This site asks a binder to cover greasy, aromatic helix surfaces while also satisfying the histidines, serines and arginines around them. The target is a thiopeptide-type bacteriocin biosynthesis domain-containing protein from Streptomyces, and the binder is an antibody Fv. Every structure and binding outcome here is computed; nothing is measured.

Target: MSPIPDDLARAQEEWHATYRQLAVRPRTALRQQLIHLSSEVLFHPYWQGRRSAAWAALHGAPYVRAAS

Starting design: VH: QVQLVQSGAEVKKPGASVKVSCKAFGYTFDIFTIHWVRQAPGQGLEWVGWIFPGFGGTNYAQKFQGRVTMTRDTSISTAYMELSRLRSDDTAVYYCARLVIRPPTDDIWGQGTMVTVSS VL: DIQMTQSPSSVSASVGDRVTIACRASESVSSYLNWYQQRPGKAPQLLIYAATYLQSGVPSRFSGSGSGTDFTLTINSLQPEDFATYYCQQSYLDPITFGGGTKLEIK

This is the structural model for those sequences.
């Protein structure tokens, strides 16, 4: 796989940062931001329709690049 | 406490449909994907698909395309899986699960719903 | 579809033994490989994610290794609670697929 694009990597990191904020103090704006960020990750063109890989990247797999 | 609670066992005839519910408790339902996984008696695990409750997006295994529909009602934190044109080899325990691969969020599985298809 | 082949299909072992379970993917899944434990009558539980990372609360006697196509789950010093069925699962390509399972039984 090619390297993860910067916009996808940013969306993944923003999702987790926003989730940490939501876990401390739940707010509707944070929940809505997480839904938006989920959409950006899950449907990013990088995955070429491979939504299982997108899901795995969003919800838990440590970011693993082909070039370590 | 965080849990997923599924509807009760179903007995169906070939050609019928079944709709299994999965109610979430204790966490923010609409930001985590819900997976459906089935297990025929004495057999291994088979993925059916997932739904993202936040906007209702779905992803189905091709084997089930055209026969499965996954929906949700976010107002009651409930996901649904409907399987139509049932046949005997659809007999299985059907699980819903919030599969989260990355800590700190735990994997959560429903208790399973037995669906029996027999004539 | 990516097919996941587990071996052995069953293993008989004693408390204190070291057991290894192999999982081979029909094509590369990078590190998108998980291991689940399932006890009789219960739902599966995640043990290992991303091939090598222990899920929270999983004892250190469990370890995972591999990448690409060849993966291994190792249980050091088996305990009575470890007698269960183990599944590997890839999440790299649609559909998500599981291995056929490995039943670990008391000798």
């Amino acid at each position: 796989m090619s390297p993860i694009p910067d916009d996808l990597a940013r969306a993944q990191e923003e999702w987790h940062a926003t989730y940490r904020q939501l876990a401390v103090r739940p707010r509707t704006a944070l929940r809505q931001q997480l839904i938006h960020l989920s959409s950006e990750v899950l449907f990013h063109p990088y995955w070429q329709g491979r939504r299982s890989a997108a899901w795995a990247a969003l919800h838990g797999a440590p970011y693993v690049r082909a070039a370590s | 406490q965080v849990q997923l609670v599924q509807s009760g066992a179903e007995v169906k005839k070939p050609g019928a449909s079944v709709k299994v519910s999965c109610k979430a408790f204790g966490y923010t339902f609409d930001i985590f994907t819900i997976h459906w996984v089935r297990q025929a008696p004495g057999q291994g695990l088979e993925w059916v698909g997932w739904i993202f409750p936040g906007f209702g997006g779905t992803n189905y295994a091709q084997k089930f395309q055209g026969r499965v529909t996954m929906t949700r009602d976010t107002s009651i934190s409930t996901a649904y899986m409907e399987l139509s044109r049932l046949r005997s080899d659809d007999t299985a325990v059907y699980y819903c699960a919030r599969l989260v691969i990355r800590p700190p969020t735990d994997d959560i599985w429903g208790q399973g719903t037995m669906v029996t298809v027999s004539s | 579809d990516i097919q996941m082949t587990q071996s052995p299909s069953s293993v008989s072992a004693s408390v204190g033994d070291r057991v290894t379970i192999a999982c081979r993917a029909s094509e590369s899944v990078s590190s998108y490989l998980n291991w689940y434990q399932q006890r009789p009558g219960k739902a599966p539980q995640l043990l290992i994610y991303a091939a090598t990372y222990l899920q929270s609360g999983v004892p250190s006697r469990f370890s995972g290794s591999g990448s690409g196509t060849d993966f291994t789950l190792t249980i050091n010093s088996l305990q009575p609670e470890d007698f269960a069925t183990y599944y590997c699962q890839q999440s790299y390509l649609d559909p998500i697929t599981f291995g056929g399972g490995t039943k670990l039984e008391i000798k």

Numbering runs sequentially along each chain, not by an antibody scheme. Each variant is built on and compared with the reference, the best design so far.

## Variant 1

How is binding affected by heavy-chain V100→E and R102→F with light-chain D94→N?

Prediction: Negatively. In CDR-H3, V100 grazes target H59 and R102 hydrogen-bonds to target H16; in CDR-L3, D94 hydrogen-bonds to target S52. The variant cannot be placed reliably, so disruption of those bonds is only a possible cause.

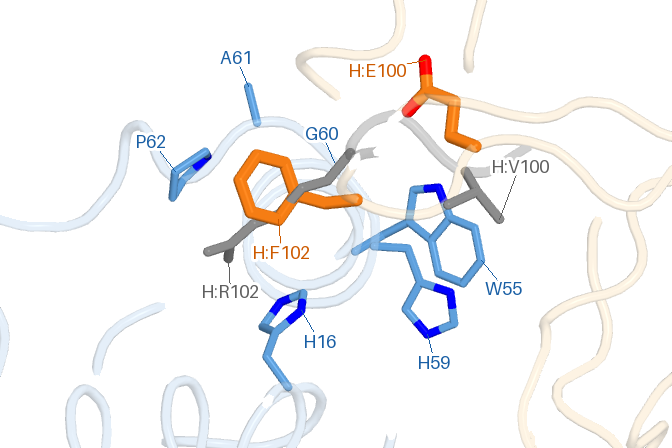
Heavy-chain R102→F and V100→E, with old side chains gray, new ones orange, and target residues including H16 and H59 blue. Dashes in these pictures mark polar contacts in a single prediction; a bond that most other predictions lack is treated as absent in the text.

## Variant 2

How do heavy-chain N59→G and R102→H with light-chain L93→I affect the thermodynamic favourability of binding?

Prediction: It is essentially unaffected, so the reference stays. Heavy-chain H102 keeps the hydrogen bond to target H16 and trades H59 and G60 contacts for Y19 and Y63. Heavy-chain G59 loses faint contacts, and light-chain I93 only brushes target R50 and S52. Gains and losses may cancel.

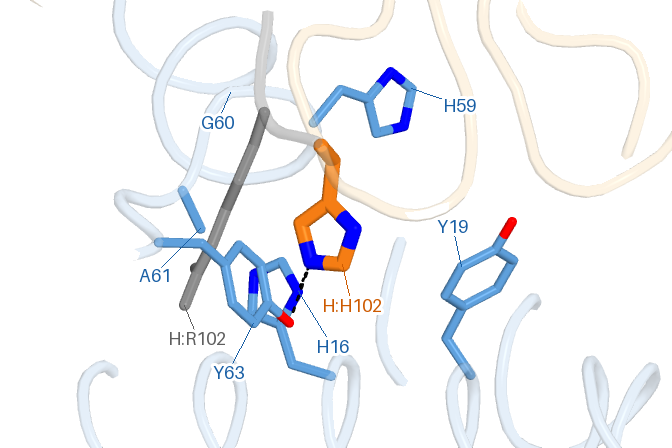
Heavy-chain R102→H beside target H16, Y19 and Y63.

## Variant 3

Do heavy-chain I31→N and T33→Y with light-chain A50→Y bring a gain in affinity?

Prediction: No, they reduce it. In CDR-H1, I31 rests against target Y19 and L34, and T33 against W55; light-chain A50 meets target P62. The new arrangement is uncertain, but added polarity or bulk may suit these nonpolar contacts poorly.

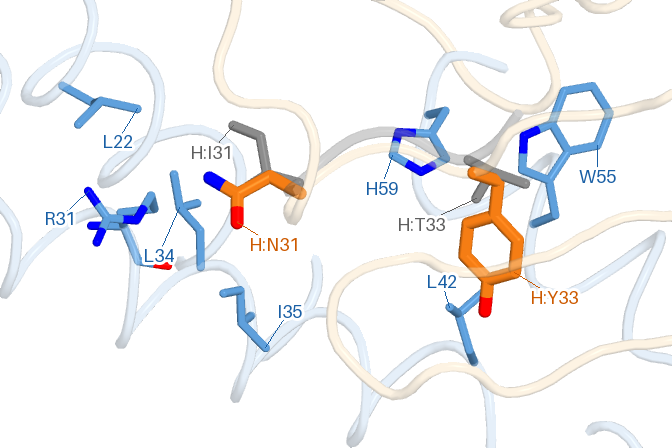
Heavy-chain I31→N and T33→Y, overlaid on the reference pose, near target L34 and W55.

## Variant 4

Suppose heavy-chain F52→H and light-chain Y53→V are introduced. What happens to binding?

Prediction: It likely improves greatly, and this variant becomes the reference. In CDR-H2, H52 still lies against target I35 and S38, giving up L42 but hydrogen-bonding to S38. Heavy-chain W50 now covers target L42. In CDR-L2, V53 drops tyrosine's contact with target P62. Either swap could drive the gain.

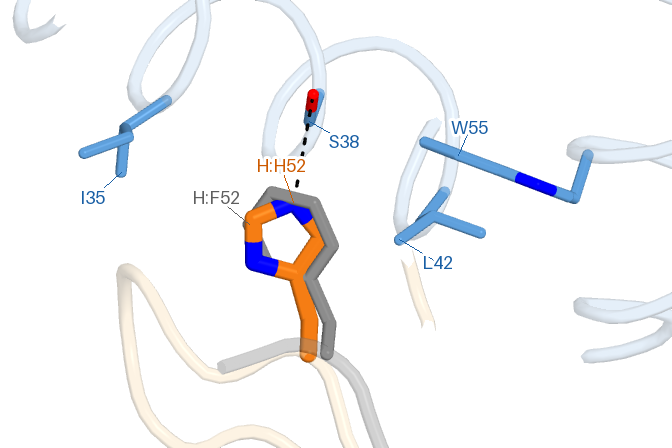
Heavy-chain F52→H beside target I35, S38 and L42.

## Variant 5

Do heavy-chain T33→P and H52→F with light-chain V53→N give better affinity than the reference has?

Prediction: Yes, far better, and all three swaps carry forward. Heavy-chain P33 loses threonine's hydrogen bond to target W55 but fits against both W55 and H59. The restored heavy-chain F52 exchanges its bond to target S38 for contact with W55, while light-chain N53 skims target P62. Nonpolar rings around target W55 may outweigh the lost bonds, though no swap is isolated.

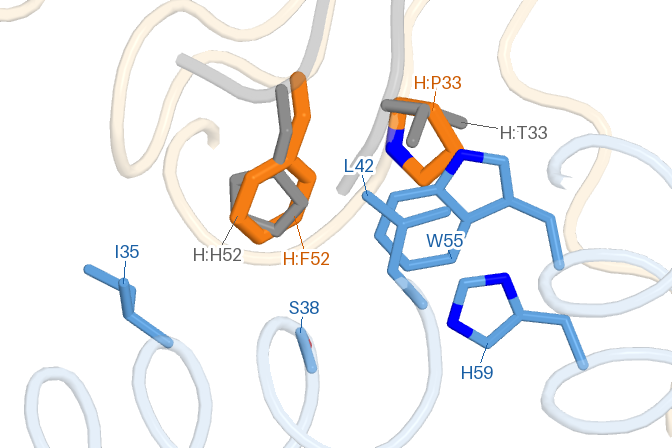
Heavy-chain H52→F and T33→P around target S38, W55 and H59.

## Variant 6

How does binding respond to heavy-chain I31→A with light-chain Y92→H?

Prediction: Very negatively. Alanine is probably too short to reach target Y19 and L34 as I31 does, and histidine replaces a tyrosine lying against target R50. No dependable pose shows which matters.

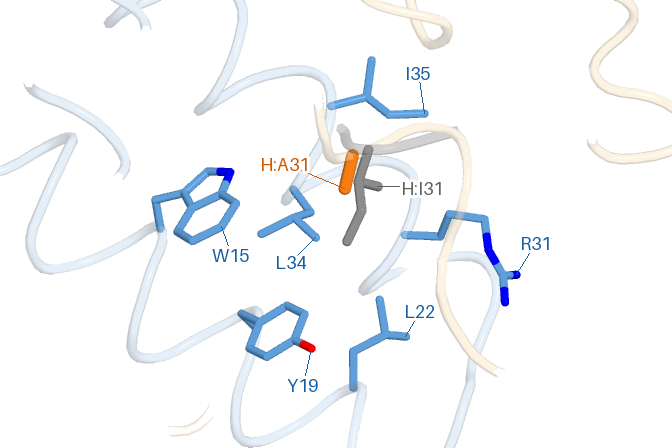
Heavy-chain I31→A near target Y19 and L34.

## Variant 7

What do heavy-chain G54→A and light-chain D94→S do to the favourability of binding?

Prediction: It falls sharply. Heavy-chain G54 just reaches target I35, and light-chain D94 hydrogen-bonds to target S52 and the R51 backbone. The new contacts are unresolved; a methyl group might strain CDR-H2, and serine might miss aspartate's bonds.

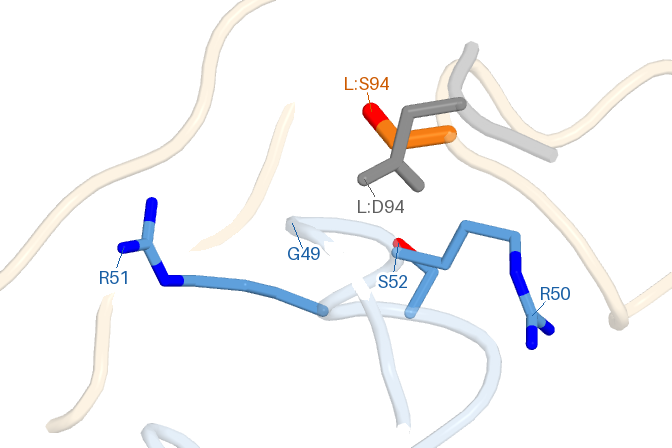
Light-chain D94→S, overlaid on the reference pose, near target R51 and S52.

## Variant 8

Are heavy-chain W50→I and R102→H a gain-of-affinity pair?

Prediction: No, affinity drops steeply. Heavy-chain W50 spans target L42, R51 and W55 and hydrogen-bonds to S52, while R102 meets target H16 and H59. The variant's placement is unclear. Since variant 2 tolerates R102→H, albeit in another background, suspicion falls on losing tryptophan.

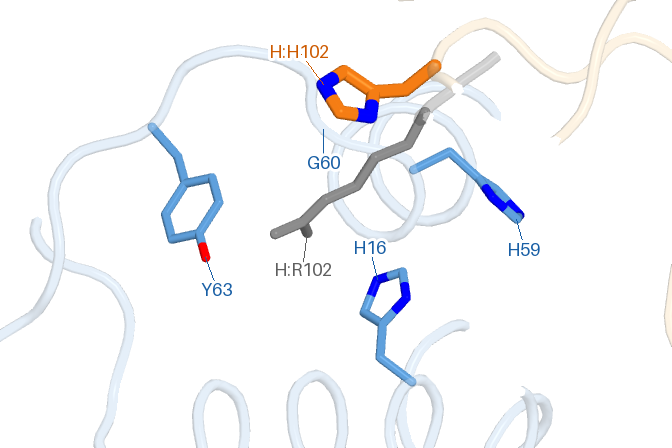
Heavy-chain R102→H near target H16 and H59.

## Variant 9

Suppose the binder takes heavy-chain F32→Y and light-chain A50→V. What happens to binding?

Prediction: It probably weakens greatly. Heavy-chain F32 nestles among target W15, Y19 and H59, and light-chain A50 touches target A61. Both swaps add bulk, so crowding is plausible, but no trustworthy pose confirms it.

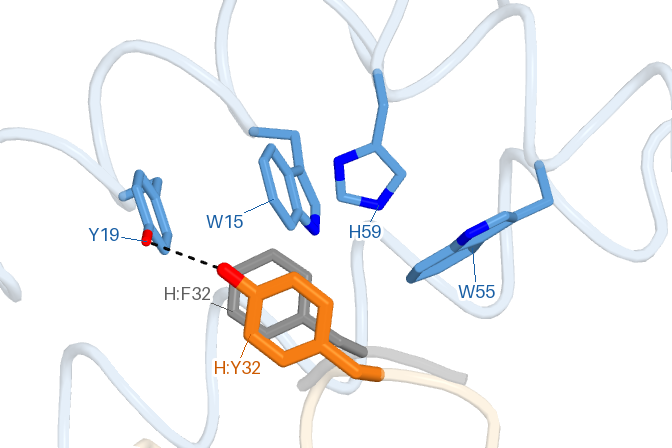
Heavy-chain F32→Y among target W15, Y19 and H59.

## Variant 10

Do heavy-chain F52→Q and R102→P with light-chain S91→H beat the reference's affinity?

Prediction: No, affinity is far poorer. Heavy-chain R102 and light-chain S91 make backbone hydrogen bonds with target H59 and A53, respectively. Proline may distort the former, and glutamine removes a ring from target I35 and W55. The resulting geometry is uncertain.

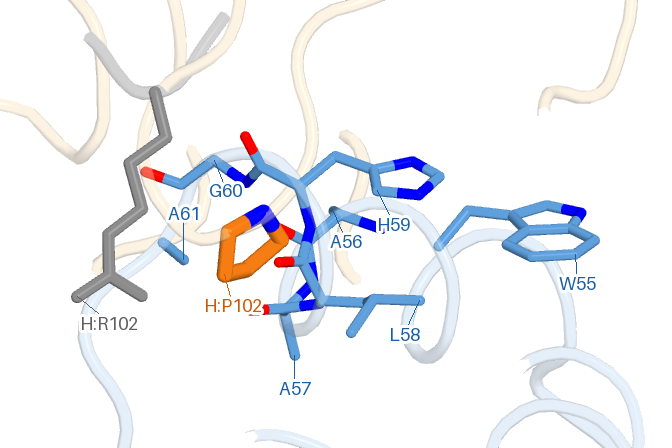
Heavy-chain R102→P, overlaid on the reference pose, near target H59 and G60.

## Variant 11

How is binding affected by heavy-chain F52→Q with light-chain Y92→N and I96→V?

Prediction: Very negatively. Glutamine again replaces the ring against target I35 and W55, while the CDR-L3 swaps shrink side chains touching target R50 and S52. Lost packing is a reasonable guess, as no clear pose emerges.

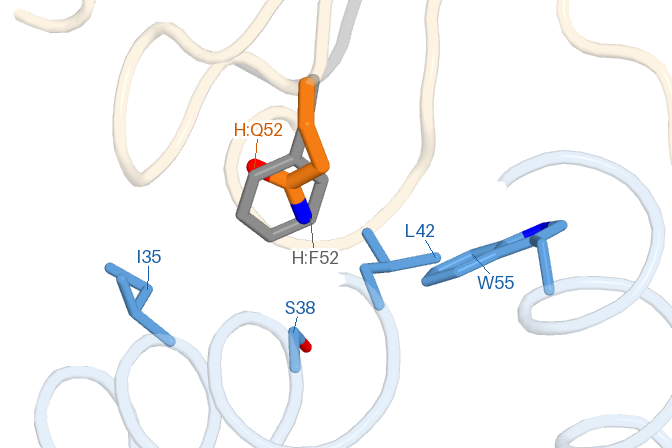
Heavy-chain F52→Q near target I35, S38 and W55.

## Variant 12

How does the favourability of binding change with heavy-chain G54→L and light-chain Y32→F?

Prediction: It goes far down. In CDR-L1, Y32 covers target M1, A53, A56 and A57. Phenylalanine removes its hydroxyl, while leucine may crowd target I35. Without a settled pose, the cause stays open.

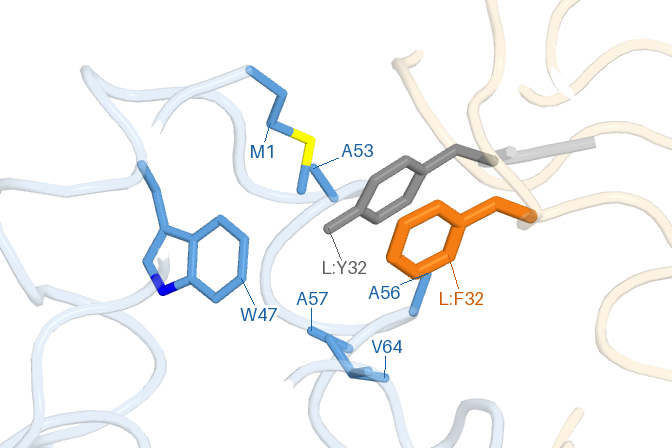
Light-chain Y32→F near target M1, A53, A56 and A57.

## Variant 13

Do heavy-chain N59→E, I101→N and R102→S raise affinity?

Prediction: No, they reduce it greatly. Heavy-chain E59 gains a salt bridge to target R51, but N101 and S102 give up packing against target G60 and H16. The pose shifts, separating heavy-chain F32 and P33 from target H59, and heavy-chain W50 from target L42. The salt bridge apparently cannot repay these losses.

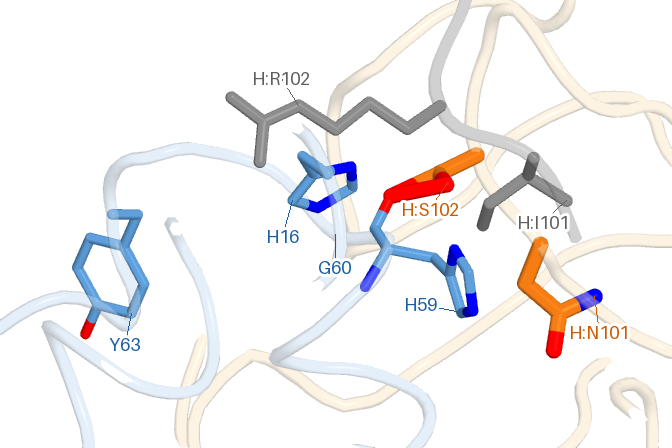
Heavy-chain R102→S and I101→N near target H16, H59 and G60.

## Variant 14

Suppose heavy-chain W50→Y and F55→I join light-chain I96→L. What happens to binding?

Prediction: It probably becomes much weaker. Heavy-chain Y50 hydrogen-bonds to target W55 but loses L42 and S52. Heavy-chain I55 keeps target F43 but loses S39 and L42, while light-chain L96 still meets target S52. The smaller CDR-H2 side chains seem to leave this helix poorly covered.

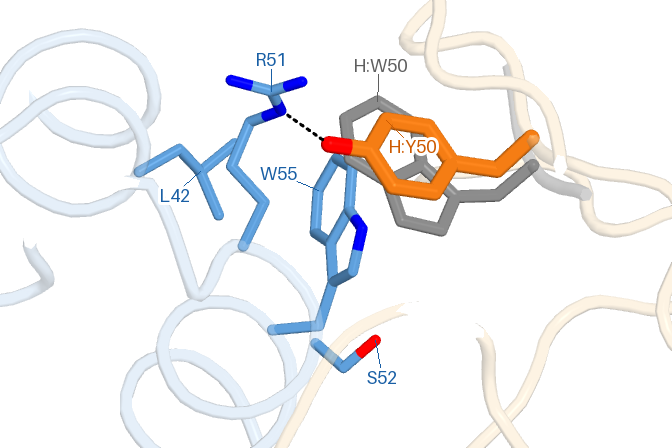
Heavy-chain W50→Y near target L42, S52 and W55.

## Variant 15

Does heavy-chain F32→V with light-chain Y32→F and A50→D improve on the reference's affinity?

Prediction: No, affinity is much poorer. Heavy-chain V32 abandons target W15, Y19 and H59 and merely grazes W55. Light-chain F32 keeps the target alanines, trading M1 for W47, while light-chain D50 brings a charge near target G60 and A61 with little contact. Emptying the aromatic cluster plausibly contributes.

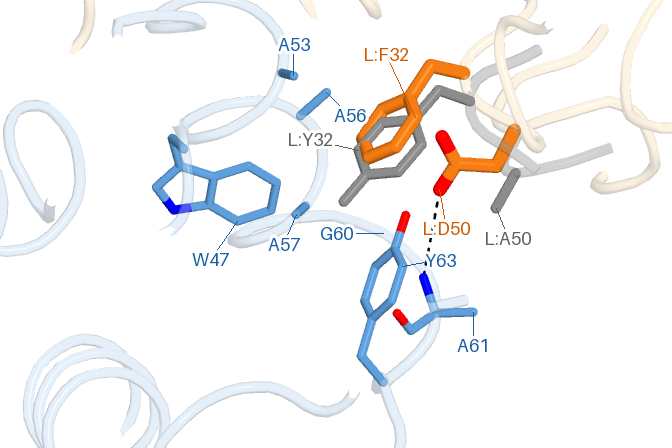
Light-chain Y32→F and A50→D near target W47, A56 and A61.

## Variant 16

What effect do heavy-chain F52→E and G54→I have on binding?

Prediction: A strongly negative one. Both positions adjoin target I35 in the reference. Burying a charge there would be costly, and isoleucine may not fit where glycine does, although the variant's own contacts cannot be assigned.

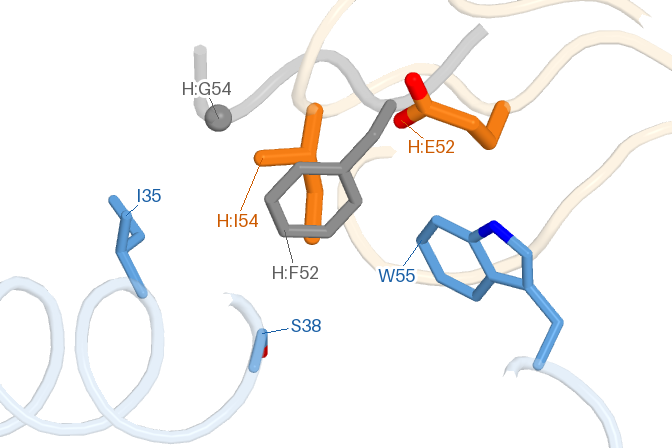
Heavy-chain F52→E and G54→I near target I35, S38 and W55.

## Variant 17

How do heavy-chain I101→V and R102→Y affect the favourability of binding?

Prediction: It barely changes, and the reference stays. Heavy-chain Y102 preserves arginine's packing against target H16 and its backbone bond to H59. Heavy-chain V101 trades contact with target G60 for a backbone bond to H59. Keeping this grip may explain the tolerance.

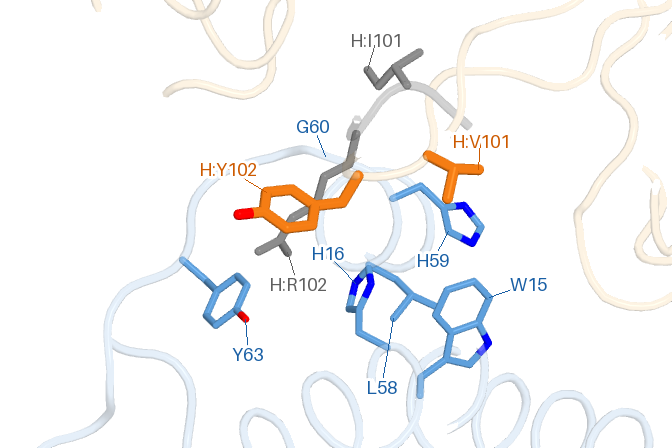
Heavy-chain R102→Y and I101→V near target H16, H59 and G60.

## What the target wants

The best design is variant 5, predicted to bind far better than the start. Its net changes are heavy-chain T33→P and light-chain Y53→N.

Final design: VH: QVQLVQSGAEVKKPGASVKVSCKAFGYTFDIFPIHWVRQAPGQGLEWVGWIFPGFGGTNYAQKFQGRVTMTRDTSISTAYMELSRLRSDDTAVYYCARLVIRPPTDDIWGQGTMVTVSS VL: DIQMTQSPSSVSASVGDRVTIACRASESVSSYLNWYQQRPGKAPQLLIYAATNLQSGVPSRFSGSGSGTDFTLTINSLQPEDFATYYCQQSYLDPITFGGGTKLEIK

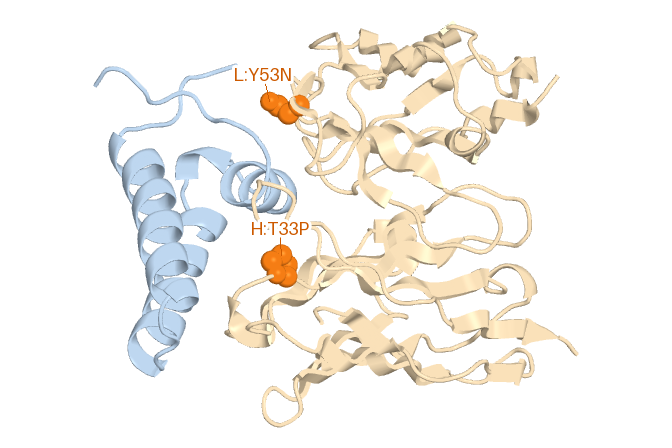
The final complex, with the target pale blue, the binder pale orange and side chains that differ from the start as orange spheres.

The predictions favor a nonpolar heavy-chain core: I31 and F32 around target Y19, compact P33 against target W55 and H59, and aromatic W50, F52 and F55 along target I35 to F43. Histidine also appears workable at heavy-chain 52. Heavy-chain 102 seems to accept arginine, histidine or tyrosine, each able to reach target H16.

Around this core, the favored design pairs heavy-chain D30 with target R31, lays light-chain Y32 over the target alanines, and hydrogen-bonds light-chain D94 to target R51 and S52.

Because the swaps come in groups, warnings about single positions are inferences. The predictions discourage shrinking the core side chains, putting glutamine or glutamate at heavy-chain 52, enlarging heavy-chain G54 or light-chain A50, and replacing light-chain D94.